# Editing a nanobody against an MmcQ-like protein

The target is an MmcQ-like protein from the Bacteroidota/Chlorobiota group. Its site is a mostly helical surface mixing charged and hydrophobic side chains.

Target sequence: MNIEELREFCLSLKASEESFPFDDNILVFSVKGKMFCLVNITKYEFINIKCDPEEAVELREQYAEVTPGWHMNKKHWNSVQINGKISDKLLRKWIFNSYELVVKRLPKKVQEELF

Starting nanobody: QVQLVESGGGLVQPGGSLRLSCAASGFTFTFDDFLAMGWFRQAPGQGLEAVAAISLRSRLTYYADSVKGRFTISRDNSKNTLYLQMNSLRAEDTAVYYCAAASIYTFRRSSLFDYWGQGTLVTVSS

Computed backbone of the complex, before any changes:
């Protein structure tokens, strides 16, 4: 998955937006101001995505490409290498799972606007 | 090609219950390939109405105001099955009910639901 395919998928999610809130290198995808996917576009080595704590540990054990979220809360975030070993299908499912987790924590009225 | 097939429709008395099921018929998709699934209905002489929808991991749900508290949507991705539990049925719930899904692989921003079933009739009558 290249950067343009990643951007296209993330921005296809309802009400998702892209920004550079930290610096020019870190592209962030958010929904209603809450981040669900982060990537360094200059290096483009891995993405940070949200995950349930138990599943996060399981994925780290199952996939060498999955590590605790770099510069993120390691309980809730994973880093996933984008080196071709994780399929595009699986990467999209994990990104969507992150989006779903973030939207679930929004006020119920806001959730109903998005779904 | 993916085909969605509904079952569980029929005749039921007011106040009764039915459980609709939807299964995928096809060789290239499983339900965990769908970002969203839902139930729609069309009463005689009426337009299509969204009844309920559910996200990939079932964390997000939608219900029409007319069915809140009475209907429950669920999905079991391991069994490739979507359900609609309909309780406290009323005459106005009489309609053809359609299963629908949005595919990850055909992901189009202008279309939320790419796949549709043929429908199953629910009749609520004494």

Numbering is sequential along each chain and follows no antibody scheme. All structures, and all judgments of whether binding rises, falls or holds, are computed rather than measured. Each trial edits the parent, meaning the best design so far.

## Trial 1

Problem: In the model, do Leu35Met, Ile54Lys, Ser55Lys and Leu56Trp tighten or loosen the complex?

Solution: They loosen it, so the parent stays. In the parent, Leu35 in CDR1 and Leu56 in CDR2 rest against target Phe96, Ser55 and the Leu56 backbone hydrogen-bond to target Glu100, and Ile54 has no steady contact. The variant cannot be placed reliably. Larger side chains may crowd this patch, but no single edit can be blamed.

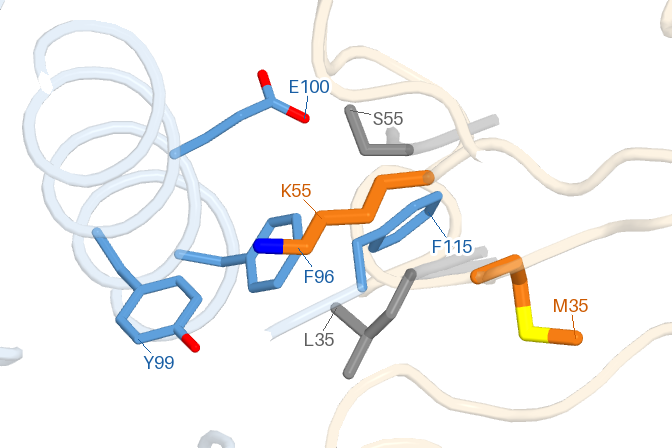
Ser55Lys and Leu35Met, overlaid on the parent's pose near target Phe96, Tyr99, Glu100 and Phe115, with old side chains gray, new ones orange and target residues blue. These views use one predicted model apiece and draw its polar contacts as dashes; the discussion ignores those that don't recur across predictions.

## Trial 2

Problem: Does Phe113Tyr compromise predicted binding relative to the parent?

Solution: Yes, and it is dropped. This CDR3 phenylalanine has no steady target contact, yet adding a hydroxyl leaves the pose uncertain. The contacts do not explain the loss.

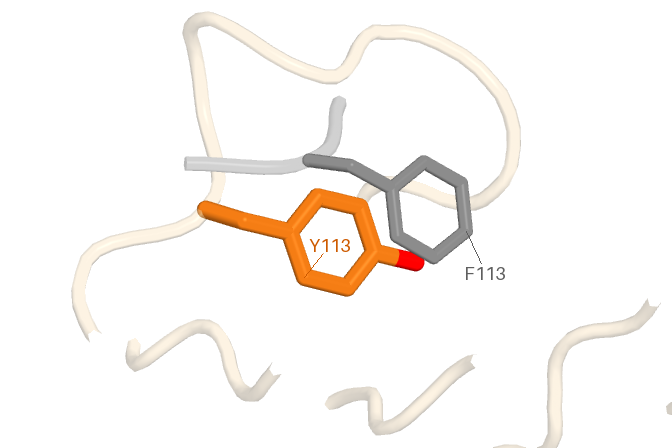
Phe113Tyr, with no target residue close enough to draw.

## Trial 3

Problem: How does the variant with Asp32Glu and Arg59Ile fare against the target?

Solution: It is predicted to fare about equally, so the parent stays. In CDR1, Glu32 replaces a salt bridge to target Lys93 with a backbone hydrogen bond. In CDR2, Ile59 gives up arginine's salt bridges to target Asp52 and Glu100 but still lies against Glu100 and Lys104. Elsewhere, binder Leu56 loses its contacts, while Ile104 and Phe107 reach target Lys89 and Leu13, respectively. Gains and losses may cancel.

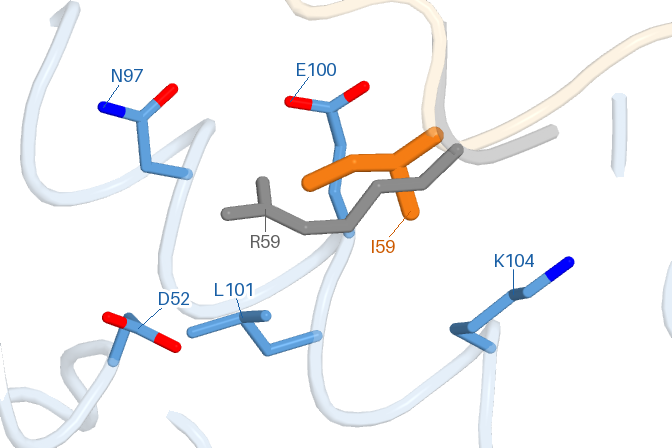
Arg59Ile beside target Asp52, Asn97, Glu100, Leu101 and Lys104.

## Trial 4

Problem: Do Ser55Val and Leu60Met make a stronger or a weaker predicted binder?

Solution: A weaker one, which is set aside. The parent's Leu60 nestles among target Glu100, Val103, Lys104 and Phe115, while Ser55 hydrogen-bonds to Glu100. Valine lacks serine's hydroxyl and methionine is more flexible than leucine. Either could matter, but the variant has no dependable pose to inspect.

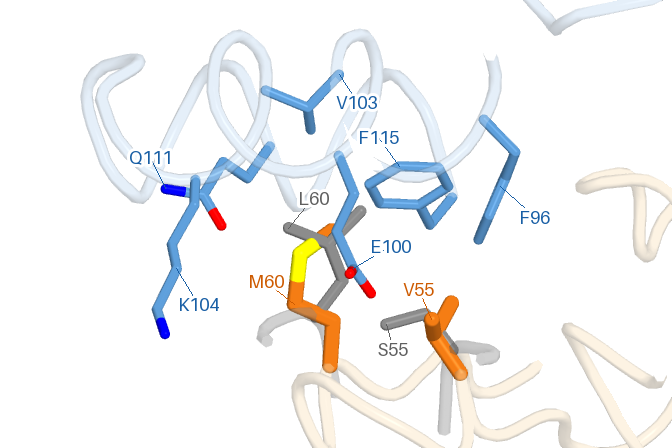
Leu60Met and Ser55Val near target Phe96, Glu100, Val103, Lys104 and Phe115.

## Trial 5

Problem: What happens to binding with Ser103Arg, Arg109Pro, Ser110Pro and Phe113Tyr?

Solution: Predicted binding gets weaker, and the parent stays. None of these CDR3 positions touches the target steadily in the parent, and the variant's placement is unresolved. Adjacent prolines might distort the loop, although Phe113Tyr was already unfavorable alone.

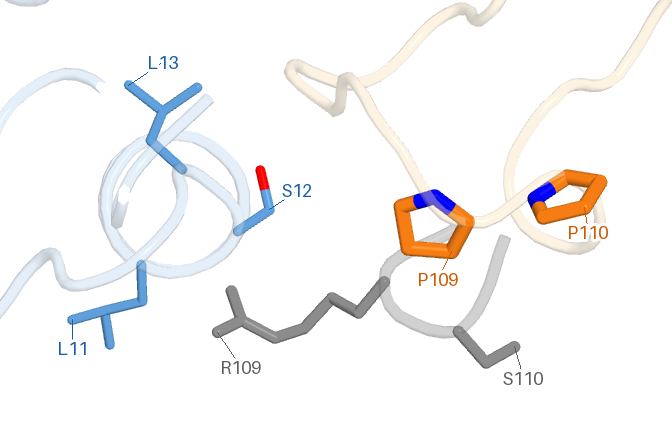
Arg109Pro and Ser110Pro, overlaid on the parent's pose near target Leu11, Ser12 and Leu13.

## Trial 6

Problem: How do Thr30Asp and Arg59Ile change binding?

Solution: They boost predicted binding, and both carry forward. Thr30 in CDR1 had no steady partner, whereas negatively charged Asp30 forms a salt bridge with target Lys89. Ile59 again sheds arginine's polar contacts while staying against target Glu100 and Lys104. Binder Ile104 also meets target Lys89, though binder Asp32 loses its bridge to target Lys93. Since Arg59Ile also appeared in the neutral Trial 3, Asp30 is a plausible contributor, but neither edit is tested alone.

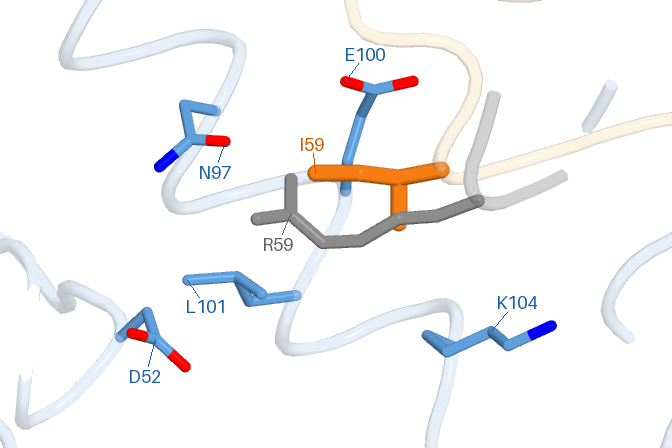
Arg59Ile among target Asp52, Asn97, Glu100, Leu101 and Lys104.

## Trial 7

Problem: Do Asp33Gly, Ile54Val, Ser55His and Ser111Arg tighten or loosen the modelled complex?

Solution: They loosen it greatly and are discarded. The parent's Asp33 pairs with target Lys89 and Lys93, Ser55 contacts target Glu100 and Phe115, and Ile54 and Ser111 only graze the target. No trustworthy pose emerges for the variant. A bulky histidine at 55 or a flexible glycine at 33 may unsettle the fit.

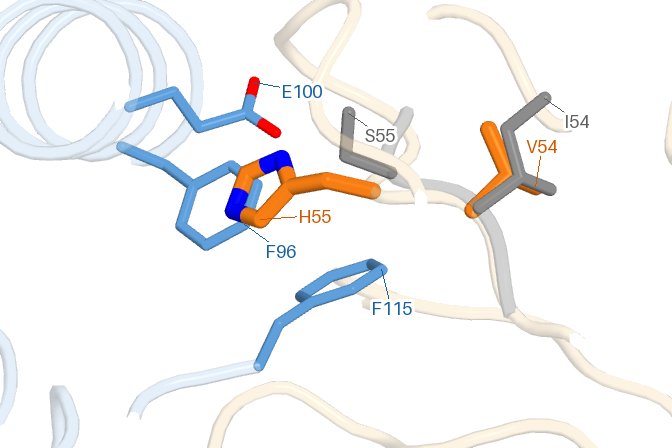
Ser55His and Ile54Val, overlaid on the parent's pose near target Phe96, Glu100 and Phe115.

## Trial 8

Problem: Do Ala36Gly, Arg57Gly, Tyr105Val and Phe113Tyr compromise binding relative to the parent?

Solution: No, they bring a large predicted improvement, and all four carry forward. The pose shifts. In CDR3, Tyr105 only brushed target Lys89, whereas Val105 sits against target Phe96 and Phe115, a good hydrophobic match. In CDR2, Gly57 trades arginine's salt bridge with target Glu55 for a backbone hydrogen bond to Glu100. Gly36 loses alanine's contact with target Phe115, and binder position 113 still has no steady partner.

Elsewhere, binder Asp32, Thr61 and Phe107 gain contacts with target Lys93, Lys108 and Glu112, respectively, while binder Asp33 loses its salt bridges. The new seating may explain the gain, which belongs to the edits as a group.

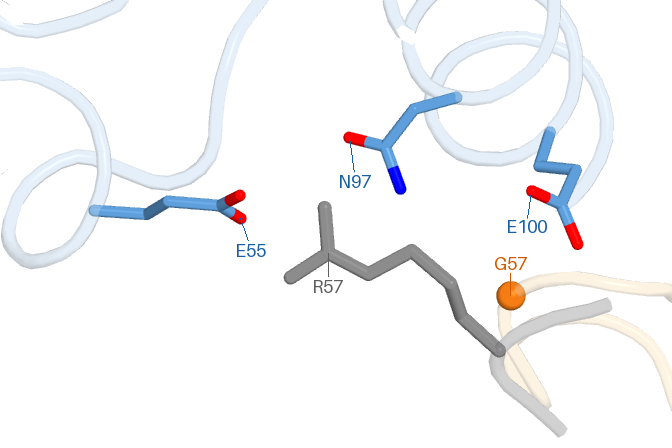
Arg57Gly beside target Glu55, Asn97 and Glu100.

## Trial 9

Problem: How does the variant with Gly57Thr and Arg109Tyr fare compared with the parent?

Solution: It fares far worse in the prediction and is dropped. Thr57 still hydrogen-bonds to target Glu100. In CDR3, Tyr109 stays against target Phe115 and removes a positive charge near Lys14, but loses arginine's hydrogen bond to the target's Glu113 backbone. Binder Leu56 also leaves target Phe96. These losses may outweigh a new salt bridge from framework Lys68 to target Glu112.

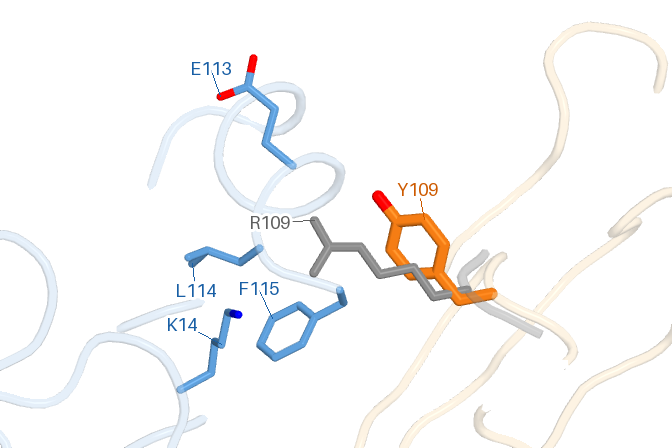
Arg109Tyr beside target Lys14, Glu113, Leu114 and Phe115.

## Trial 10

Problem: Is the Asp33Thr variant a stronger or a weaker predicted binder?

Solution: A stronger one, and it becomes the parent. Neither residue at this CDR1 position touches the target steadily in the current pose, so contacts do not explain the gain. Removing a charge that has lost its partners may help.

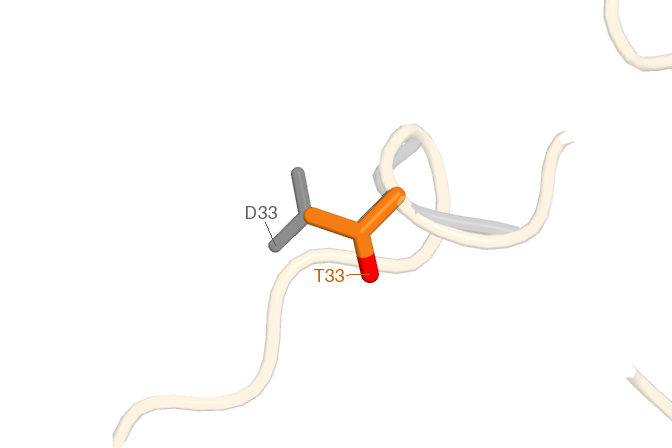
Asp33Thr, with no target residue near enough to show.

## Trial 11

Problem: What happens to binding with Asp32Leu, Leu35Val, Ser55Arg and Leu60Val?

Solution: Predicted binding gets much weaker, so the parent stays. Its Asp32 only skims the target, but Leu35 meets target Phe96, Ser55 bonds to target Glu100, and Leu60 covers the patch around target Val103. The variant cannot be positioned with confidence. The valines may fall short of their partners, and arginine may be too large at 55.

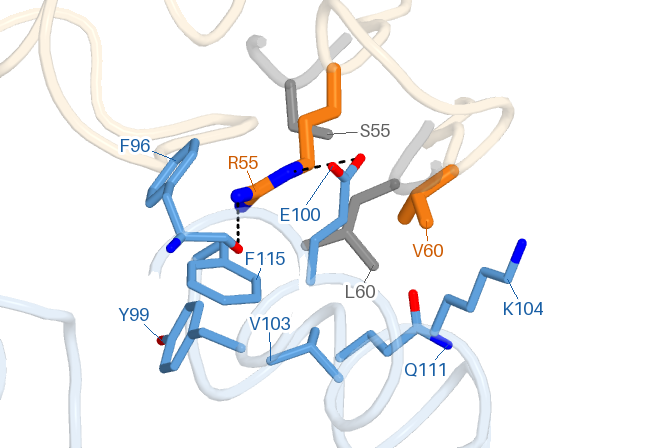
Leu60Val and Ser55Arg near target Phe96, Glu100, Val103, Lys104 and Phe115.

## Trial 12

Problem: How does Arg109Trp change binding?

Solution: It erodes predicted binding and is not kept. Tryptophan hydrogen-bonds to the backbone of target Phe115, but gives up arginine's packing on that residue and its bond to the target's Glu113 backbone. Arginine's contacts appear to be worth the nearby like charge of target Lys14.

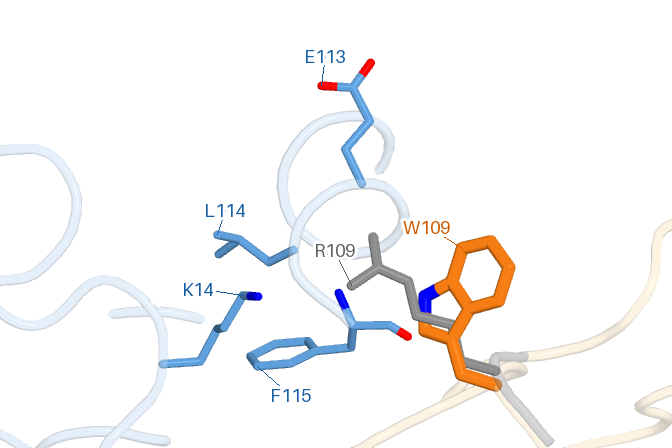
Arg109Trp beside target Lys14, Glu113, Leu114 and Phe115.

## Trial 13

Problem: In the model, do Ser55Arg and Arg108Leu tighten or loosen the complex?

Solution: They loosen it sharply, and the parent stays. Its Arg108 in CDR3 only grazes target Glu112 and Phe115, while Ser55 bonds to target Glu100. Arginine at 55 could in principle pair with that glutamate, yet no reliable pose results. Limited room there would fit the earlier trials, although position 55 is never edited alone.

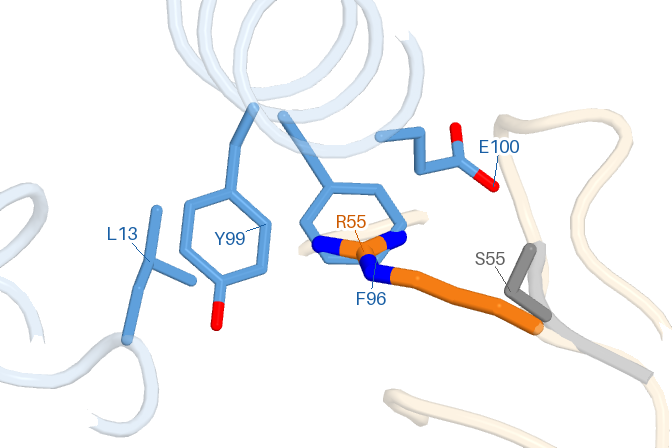
Ser55Arg, overlaid on the parent's pose near target Leu13, Phe96, Tyr99 and Glu100.

## Trial 14

Problem: Does Thr106Ser compromise predicted binding?

Solution: No, it roughly matches the parent, which is retained. Both residues at this CDR3 position touch target Phe115 only lightly, so threonine's extra methyl seems to add little.

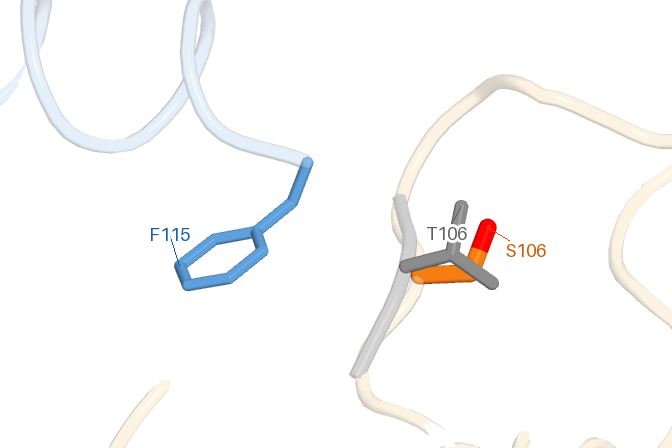
Thr106Ser beside target Phe115.

## Trial 15

Problem: How does the Leu56Ile variant fare against the target?

Solution: It is predicted to fare far worse and is discarded. Isoleucine still meets target Phe96, and binder Phe31 even gains contacts with target Phe9, Arg92 and Lys93. The contacts alone do not explain the drop. Branching closer to the backbone may suit this part of CDR2 poorly.

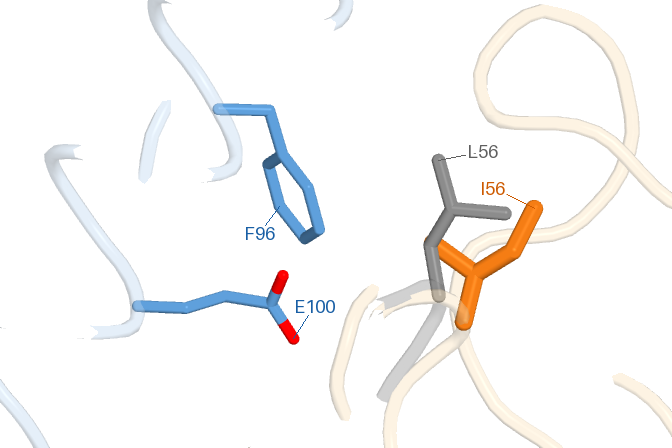
Leu56Ile beside target Phe96 and Glu100.

## Trial 16

Problem: Is the Leu56Phe variant a stronger or a weaker predicted binder?

Solution: A weaker one, so the parent stays. Phenylalanine keeps the contact with target Phe96 and also reaches Lys93. Together with Leu56Ile, this suggests that leucine's shape matters beyond its hydrophobicity.

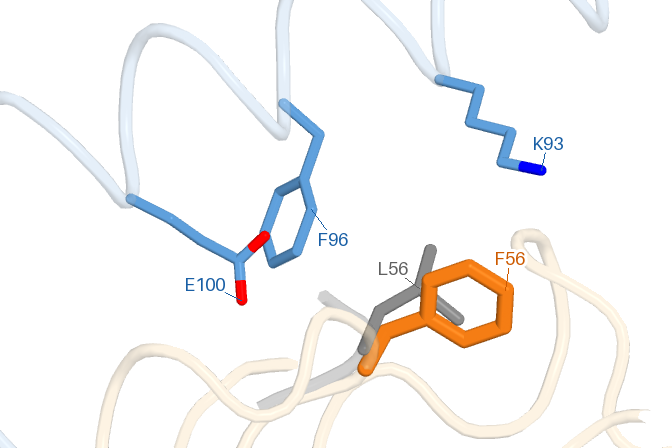
Leu56Phe beside target Lys93, Phe96 and Glu100.

## What this target wants from a binder

The best design comes from Trial 10 and carries Thr30Asp, Asp33Thr, Ala36Gly, Arg57Gly, Arg59Ile, Tyr105Val and Phe113Tyr. It is predicted to bind far better than the start, with a confidently modelled interface.

Final sequence: QVQLVESGGGLVQPGGSLRLSCAASGFTFDFDTFLGMGWFRQAPGQGLEAVAAISLGSILTYYADSVKGRFTISRDNSKNTLYLQMNSLRAEDTAVYYCAAASIVTFRRSSLYDYWGQGTLVTVSS

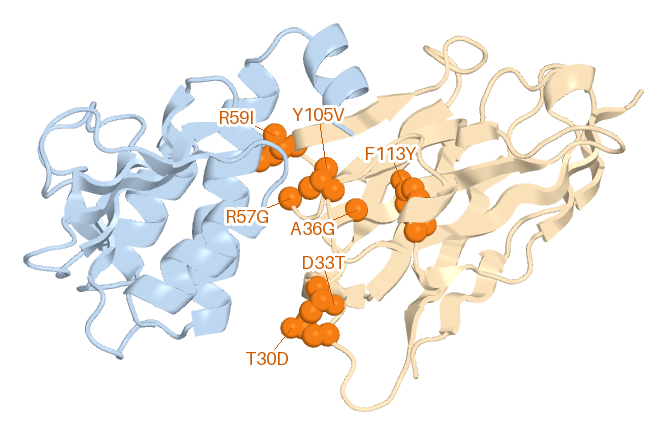
The final complex, with the target pale blue, the binder pale orange and side chains that differ from the start as orange spheres.

The predictions favor an interface centered on CDR2. Small residues, Ser55 and Gly57, hydrogen-bond to target Glu100, while aliphatic Ile59 and Leu60 lie against the helix around target Glu100 and Lys104. Binder Leu35, Leu56 and Val105 cover target Phe96, with leucine preferred at 56.

Around the target's C-terminal Phe115, the favored design places hydrophobic Val105 and Phe107, plus Arg109, which also bonds to the target backbone. At the edges, binder Asp30 offers an acid to target Lys89, Thr61 makes a backbone hydrogen bond to target Lys108, and Tyr62 rests on target Glu112.

The predictions disfavor isoleucine or phenylalanine at 56 and aromatic replacements for Arg109. Every variant that enlarges Ser55 or replaces Leu35 or Leu60 also loses ground, though always alongside other edits. Salt bridges alone are a poor guide here, since the favored design gives up those of the starting nanobody.